A binder for this site on a gammaproteobacterial arsenate reductase has to deal with charge and hydrophobicity side by side. The target's short helices and loops present several carboxylates, interspersed with alanines and larger nonpolar side chains. Covering the nonpolar groups releases water, but covering a carboxylate is costly unless it finds a polar partner.

Target sequence: MQVIYNPKCSKCRALEKELDSHEVNWEKLTYLETGISSERIAELFEQYEGDWRDLVREKESVFKEAGLNPKDMSQNEMMAFLVEHPIAIQRPIVIKGKQIIIARDEARIKEAID

Starting design, a 76-residue minibinder: MSRRERLEEMAKAYLEEVLRYARRRKSEGFKELVERMREDFSDEEEFMEALNEAKDGDLRRALARIVIALLRLRRR

Computed backbone of the complex, before any changes:
């Protein structure tokens, strides 16, 4: 299990507590320090079963600073944007084999543990 | 057709071509594509600056920067 993780995000810390208390073996992907490959982003978008916009933090200032409206961007355009601006990737994201879970609430955290 | 409308149509067409490279792991013809963009957008200082900055990255990072620059051109 790998997690797209930001230590400054309270939702990431909440997930961490639950994973550790259940003794789940998991790895932090500190994507804001390391960057994230276009391949990894493509895998997230391909494997996630919901609306791909759930994977994006559309209110991040980087869109306005770039002079772009995220609502006008296609999926492929957004994927390219996220390579340059990983702060706009939603977090936390649990990568559990091919299963992609946006673990921002109790129900999704329980799903990740199961 | 106005100059701005021509730029928007060119940026849209190039965006479709560049996104093909961004989705696939091949670079054949990419240098030729970049040179065509240099010719067609030579008067667009912001785009040319972004294109020059992209040369210092790997192919995937360069493609991402070019996509963003084309999106900015299309918006104008």
């Amino acid at each position: 299990m790998q997690v797209i993780y930001n230590p400054k995000c309270s939702k990431c810390r909440a997930l961490e507590k639950e994973l550790d208390s259940h003794e789940v073996n998991w790895e932090k992907l500190t994507y804001l320090e390391t960057g994230i490959s276009s391949e990894r982003i493509a895998e997230l978008f391909e494997q996630y079963e919901g609306d791909w916009r759930d994977l994006v933090r559309e209110k991040e200032s980087v869109f306005k600073e770039a002079g772009l409206n995220p609502k006008d961007m296609s999926q492929n355009e957004m994927m390219a944007f996220l390579v340059e601006h990983p702060i706009a990737i939603q977090r936390p994201i649990v990568i559990k084999g091919k299963q992609i879970i946006i673990a921002r609430d109790e129900a999704r955290i329980k799903e990740a543990i199961d | 057709m106005s100059r701005r409308e021509r730029l928007e149509e060119m940026a849209k067409a190039y965006l479709e071509e560049v996104l093909r490279y961004a989705r696939r792991r091949k670079s054949e013809g990419f240098k030729e594509l970049v040179e065509r963009m240099r010719e067609d957008f030579s008067d667009e200082e912001e785009f040319m600056e972004a294109l020059n900055e992209a040369k210092d990255g790997d192919l995937r990072r360069a493609l991402a920067r070019i996509v963003i620059a084309l999106l900015r051109l299309r918006r104008r």

All structures and binding changes described here come from computer prediction, not from the laboratory. The binder meets the target mainly through its fourth helix, with further contacts from its first helix and from loops. Each step mutates the binder and compares the result with the parent, the best design up to that point.

The first step is p.Arg61Lys + p.Arg72Leu. Binder Arg61 forms a salt bridge with target Glu84, while Arg72 lies against target Ala66 and hydrogen-bonds to its backbone. The pair is predicted to be harmful, and the starting design remains the parent. No reliable bound arrangement emerges. Lysine keeps the charge, but leucine's side chain cannot donate a hydrogen bond, which makes position 72 a plausible, unproven cause.

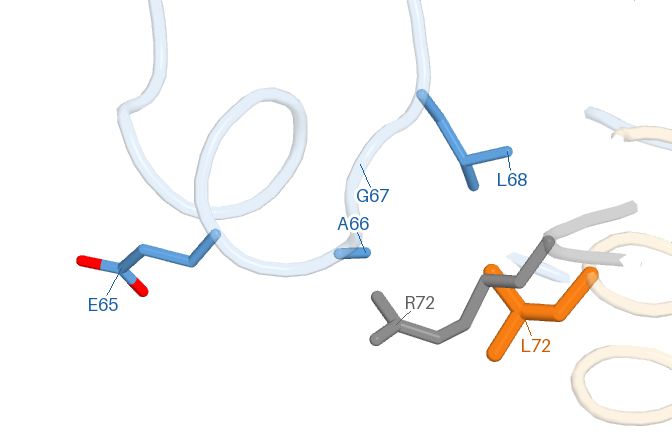
The binder's p.Arg72Leu beside target Glu65, Ala66, Gly67 and Leu68, with the old side chain gray, the new one orange and target residues blue. Here and below, any dashes link polar atoms that lie close in one sampled model; the text goes by what most predictions agree on, which may be fewer bonds.

Next, p.Arg23Met replaces a first-helix arginine that only grazes target Asn76. Predicted affinity is essentially unchanged, and the parent stays. The methionine settles against target Met79, but this added nonpolar contact apparently counts for little.

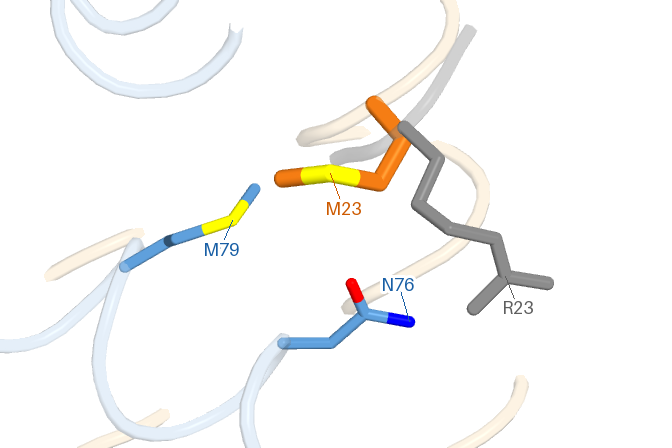
The p.Arg23Met mutation with target Asn76 and Met79.

With p.Arg72Asn, the arginine that bonds to the backbone of target Ala66 is changed on its own. The variant scores below the parent and is set aside. Its placement on the target is uncertain. Asparagine can donate hydrogen bonds, but it is short and neutral, so this position probably needs arginine's reach, its charge or both.

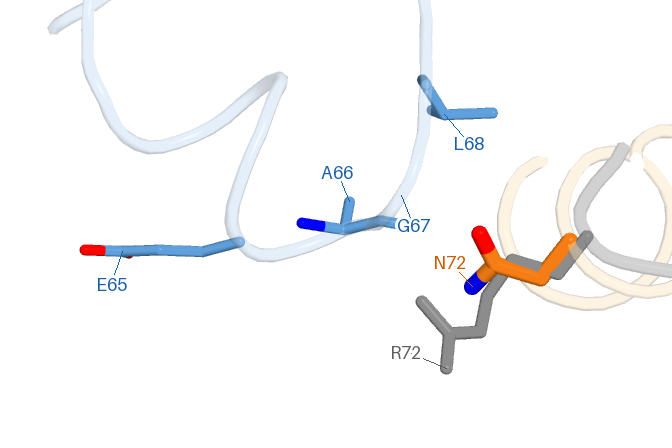
The p.Arg72Asn mutation near target residues Glu65 through Leu68.

The step p.Arg25Pro + p.Leu71Ala alters a loop arginine paired with target Glu39 and a fourth-helix leucine resting on target Leu68 and Glu77. The result is a poorer predicted binder and is dropped. It has no dependable docked structure. Proline cannot form the salt bridge and alanine offers little surface for packing, so either change could be responsible.

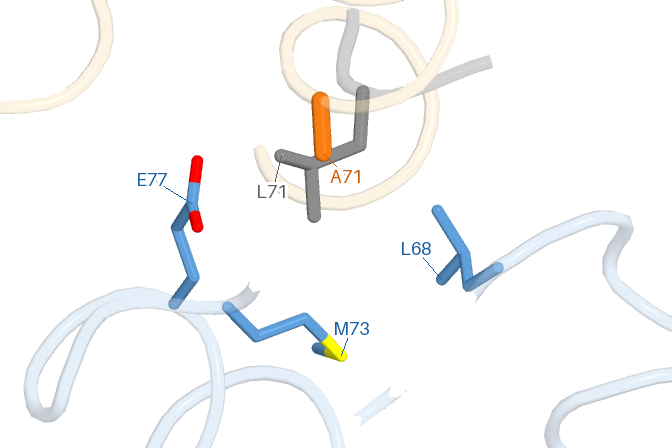
The p.Leu71Ala mutation facing target Leu68, Met73 and Glu77.

In p.Arg65Gly + p.Val67Ala, both mutations fall in the fourth helix, where Arg65 lies along target Glu84 in a salt bridge and Val67 touches target Ala80. Predicted affinity decreases, so the parent is retained. The prediction cannot place this variant convincingly. Both side chains shrink and glycine tends to destabilize helices, but these possible effects cannot be separated.

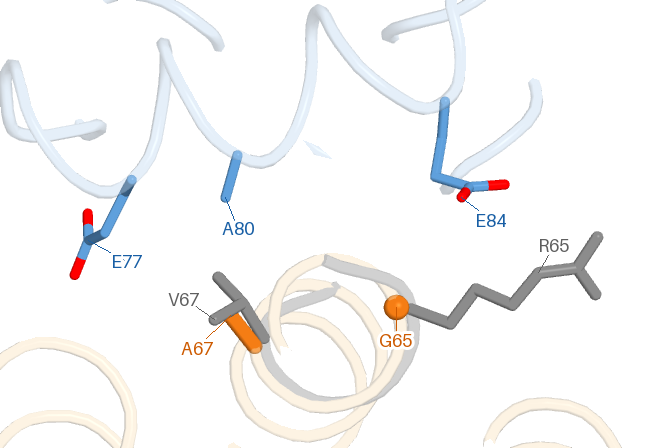
The mutations p.Arg65Gly + p.Val67Ala, superimposed on the parent's pose, with target Glu77, Ala80 and Glu84.

The mutation p.Leu15Gln changes a first-helix leucine that leans on target Glu77. This design is inferior by the score and goes no further. No trustworthy complex is obtained. A polar amide may be a poor substitute for a nonpolar group here, either against the target or within the binder's own fold.

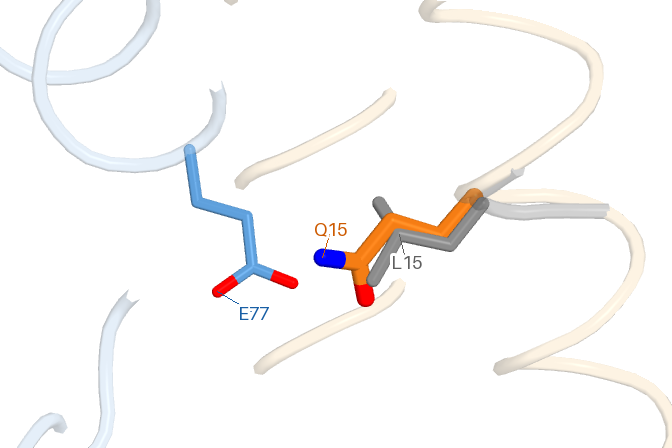
The p.Leu15Gln mutation, overlaid on the parent's pose, next to target Glu77.

Position 71 is changed alone in p.Leu71Arg, replacing the leucine in contact with target Leu68 and Glu77. The mutation is predicted to be harmful and is not kept. The binding mode becomes uncertain. Although the nearby glutamate might seem to invite a cation, the position probably demands nonpolar packing against target Leu68.

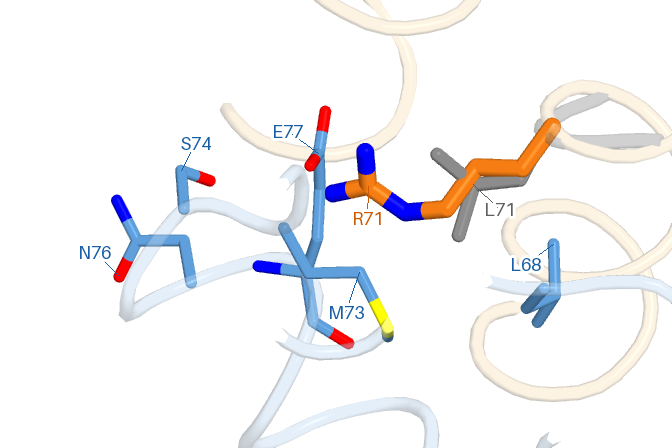
The p.Leu71Arg mutation, placed on the parent's pose, among target Leu68, Met73, Asn76 and Glu77.

The step p.Arg60Asp + p.Leu71Met changes that same leucine together with a fourth-helix arginine that scarcely reaches target Ser38. Predicted affinity increases greatly, and this design becomes the parent. Asp60 nestles against target Ser38 and hydrogen-bonds to both its side chain and its backbone. Met71 keeps the leucine's contacts and adds target Met73, while binder Arg25 loses its salt bridge to target Glu39.

A short carboxylate is well suited to accepting bonds from a hydroxyl and a backbone amide, and methionine's flexible, unbranched chain can follow an irregular nonpolar surface. Either could explain the gain, since neither is tested alone.

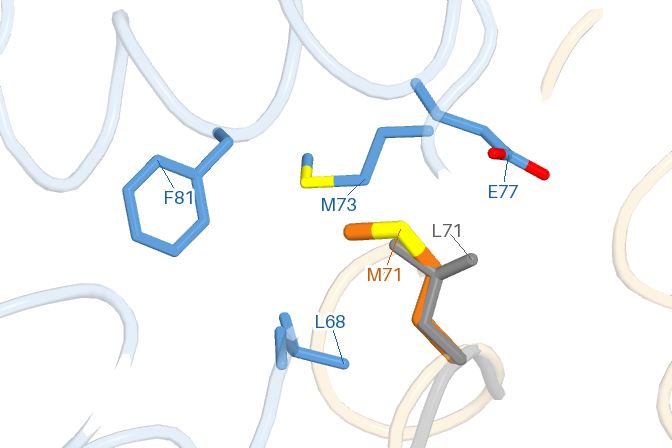
The p.Leu71Met mutation with target Leu68, Met73, Glu77 and Phe81.

On this parent, p.Leu19Phe replaces a first-helix leucine that sits against target Asn76 and Glu77. The variant is a better predicted binder and takes over as the parent. Phe19 touches the same two residues. Elsewhere, binder Ala64 gains contact with target Ala80, and binder Leu15 draws back from target Glu77. The broad ring may cover the surface more fully and adjust how the binder sits, though the contacts alone do not establish this.

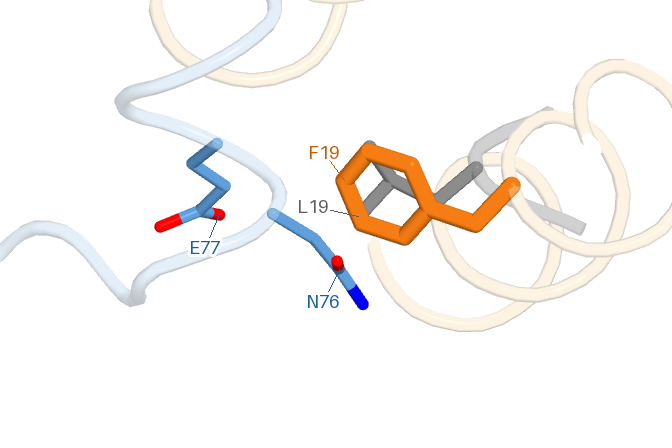
The p.Leu19Phe mutation against target Asn76 and Glu77.

The next step is p.Arg25Pro + p.Ile68Val. In the current parent, Arg25 hydrogen-bonds to target Ser38 and rests on target Glu39, while binder Ile68 covers target Phe81 and Glu84. The variant scores far below the parent and is discarded. Pro25 makes no lasting contact with the target, whereas Val68 keeps both partners. Binder Arg61 loses its bridge to target Glu84, and Arg72 gains packing against target Ala66. Losing Arg25 is an appealing explanation, but valine's smaller volume may also matter.

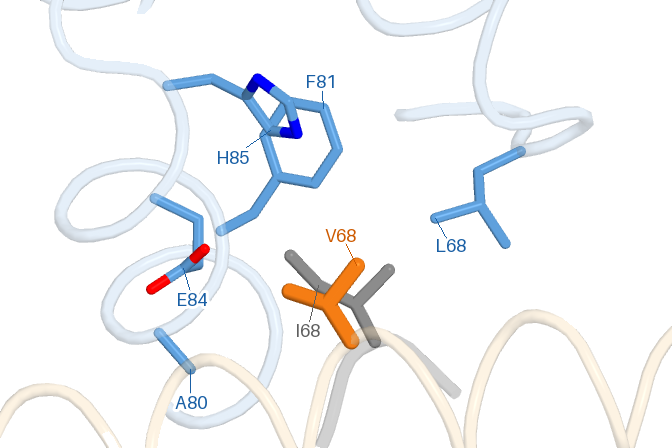
The p.Ile68Val mutation with target Leu68, Ala80, Phe81, Glu84 and His85.

In p.Ala22Met + p.Arg23Met, two first-helix neighbors change: Ala22 has no consistent target contact, and Arg23 just brushes target Asn76. The pair is predicted to be harmless but brings no gain, so the parent stands. Met22 reaches target Met79 and Ala80, while Met23 stays at the fringe of target Asn76. This edge of the interface seems to accept extra nonpolar bulk without rewarding it.

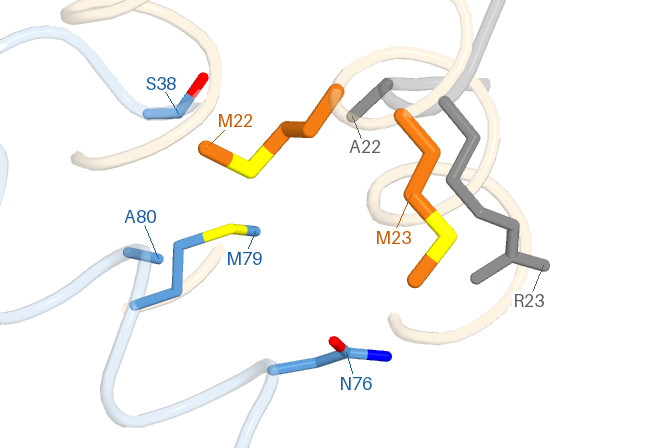
The mutations p.Ala22Met + p.Arg23Met near target Asn76, Met79 and Ala80.

The step p.Leu15Met + p.Met48Leu involves Leu15, now only lightly touching target Glu77, and a third-helix methionine with no regular target contact. It scores about level with the parent, which is retained. Met15 restores packing against target Glu77, and Leu48 stays out of the interface. Set beside the glutamine result on the earlier parent, this suggests that nonpolar character matters more at position 15 than exact shape.

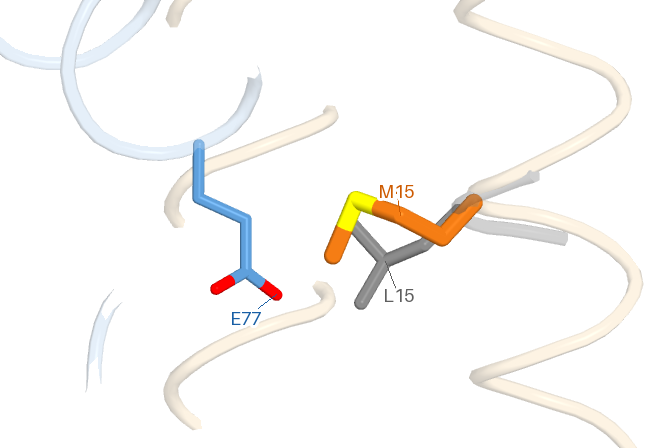
The p.Leu15Met mutation beside target Glu77.

Taken alone, p.Ala22Met lengthens the alanine that makes no steady contact with the target. Predicted affinity hardly moves, and the mutation is not adopted. Met22 again lies on target Met79 and Ala80. The benefit of that contact may be offset by the cost of immobilizing a flexible side chain.

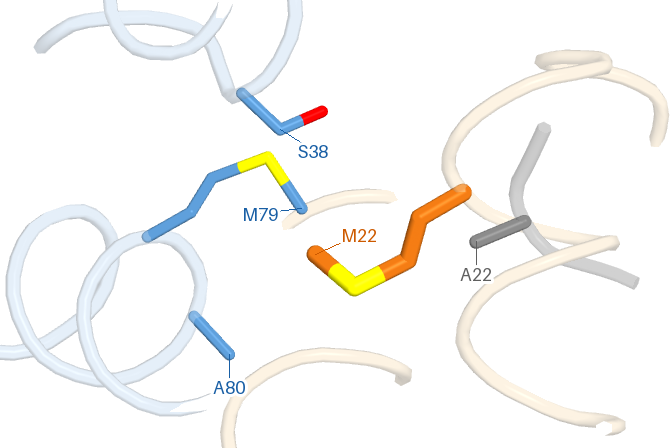
The p.Ala22Met mutation with target Ser38, Met79 and Ala80.

With p.Arg61Ala + p.Met71Arg, the step replaces an arginine bridged to target Glu84 and the methionine lying among target Leu68, Met73 and Glu77. This is a much poorer predicted binder, and the parent is unchanged. No credible bound geometry is found. Arginine at position 71 was already unfavorable by itself and probably disrupts the same nonpolar patch here. Removing the charge at position 61 may add to the damage.

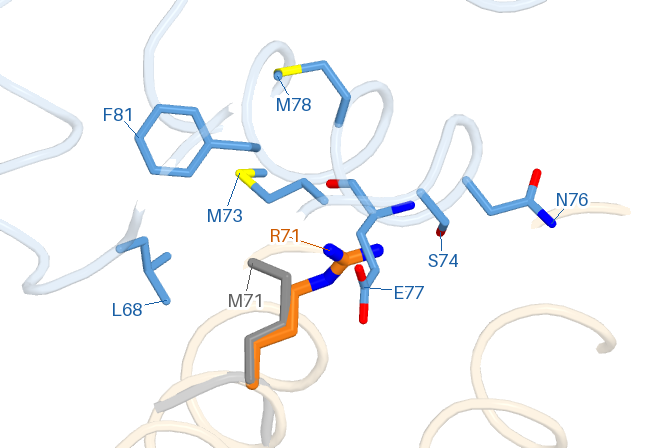
The p.Met71Arg mutation, superimposed on the parent's pose, amid target Leu68, Met73, Glu77 and Phe81.

The step p.Ala64Val + p.Arg75His changes a fourth-helix alanine set against target Ala80 and Val83, and a loop arginine that in this parent forms a salt bridge with target Asp72. The design is markedly inferior by the score and is left behind. Val64 touches only target Val83. His75 contacts target Leu68 and Asp72 and hydrogen-bonds to target Glu77, but the salt bridge is gone. Binder Arg25 and Asp60 also lose all their hydrogen bonds to target Ser38. The branched valine may wedge the surfaces apart, although the histidine could also shift the binder.

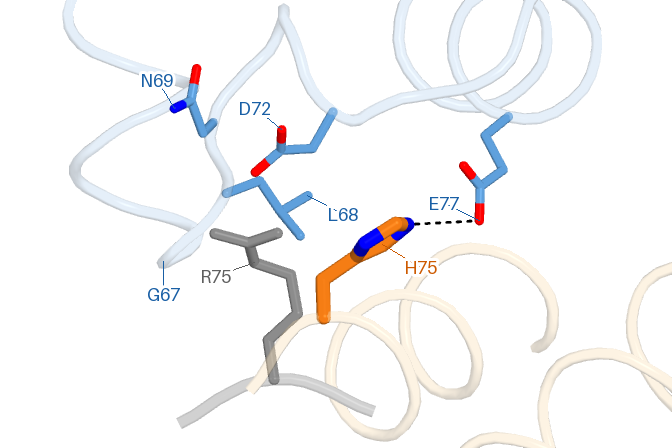
The p.Arg75His mutation with target Gly67, Leu68, Asp72 and Glu77.

In p.Phe19His + p.Arg25Glu, the residues replaced are the phenylalanine on target Asn76 and Glu77 and the arginine that meets target Ser38 and Glu39. Predicted affinity decreases sharply, so the parent holds. His19 keeps both contacts, but Glu25 no longer engages the target. Repulsion from target Glu39 is plausible, and a smaller, more polar ring at position 19 may contribute too.

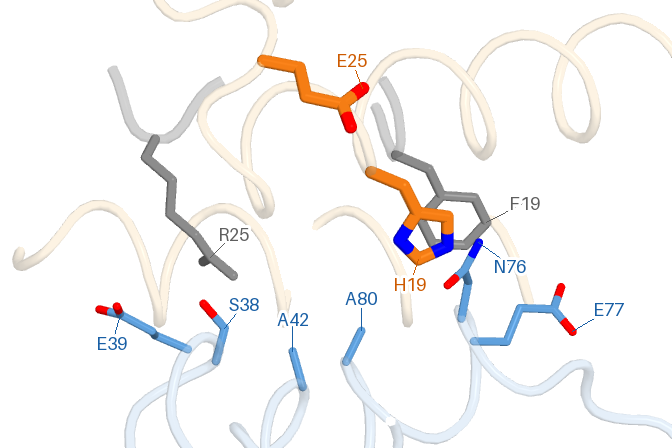
The mutations p.Phe19His + p.Arg25Glu with target Ser38, Glu39, Asn76 and Glu77.

The best design overall carries p.Leu19Phe + p.Arg60Asp + p.Leu71Met. It scores far above the starting design, and its interface is predicted with confidence.

Final sequence: MSRRERLEEMAKAYLEEVFRYARRRKSEGFKELVERMREDFSDEEEFMEALNEAKDGDLDRALARIVIALMRLRRR

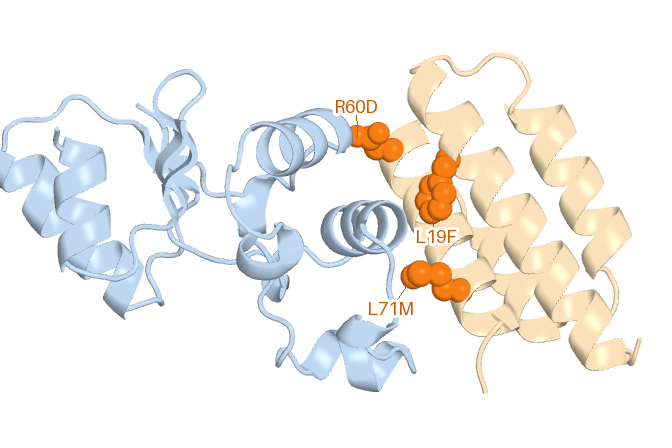
The whole final complex, with the target pale blue, the binder pale orange and the side chains that differ from the start as orange spheres.

For this target, the predictions favor a nonpolar center bordered by polar contacts. Binder Met71 meets target Leu68, Met73 and Glu77, binder Ile68 covers target Phe81, and binder Ala64 and Val67 fit against target Ala80. On the first helix, phenylalanine is preferred to leucine over target Asn76 and Glu77, and position 15 accepts leucine or methionine.

Around this center, the favored design places Asp60 and Arg25 at target Ser38, Arg61 and Arg65 at target Glu84, Arg74 at target Glu77, Arg75 at target Asp72, and Arg72 at the backbone of target Ala66. Arg74 is never varied, and most of the others change only in pairs, so their individual worth is uncertain.

The clearest things to avoid are arginine at binder position 71, glutamine at 15 and asparagine at 72. Paired mutations also argue, less directly, against removing Arg25 or the arginines facing target Glu84, enlarging Ala64, or shrinking the central side chains. Extra methionine contacts from positions 22 and 23 bring no predicted benefit.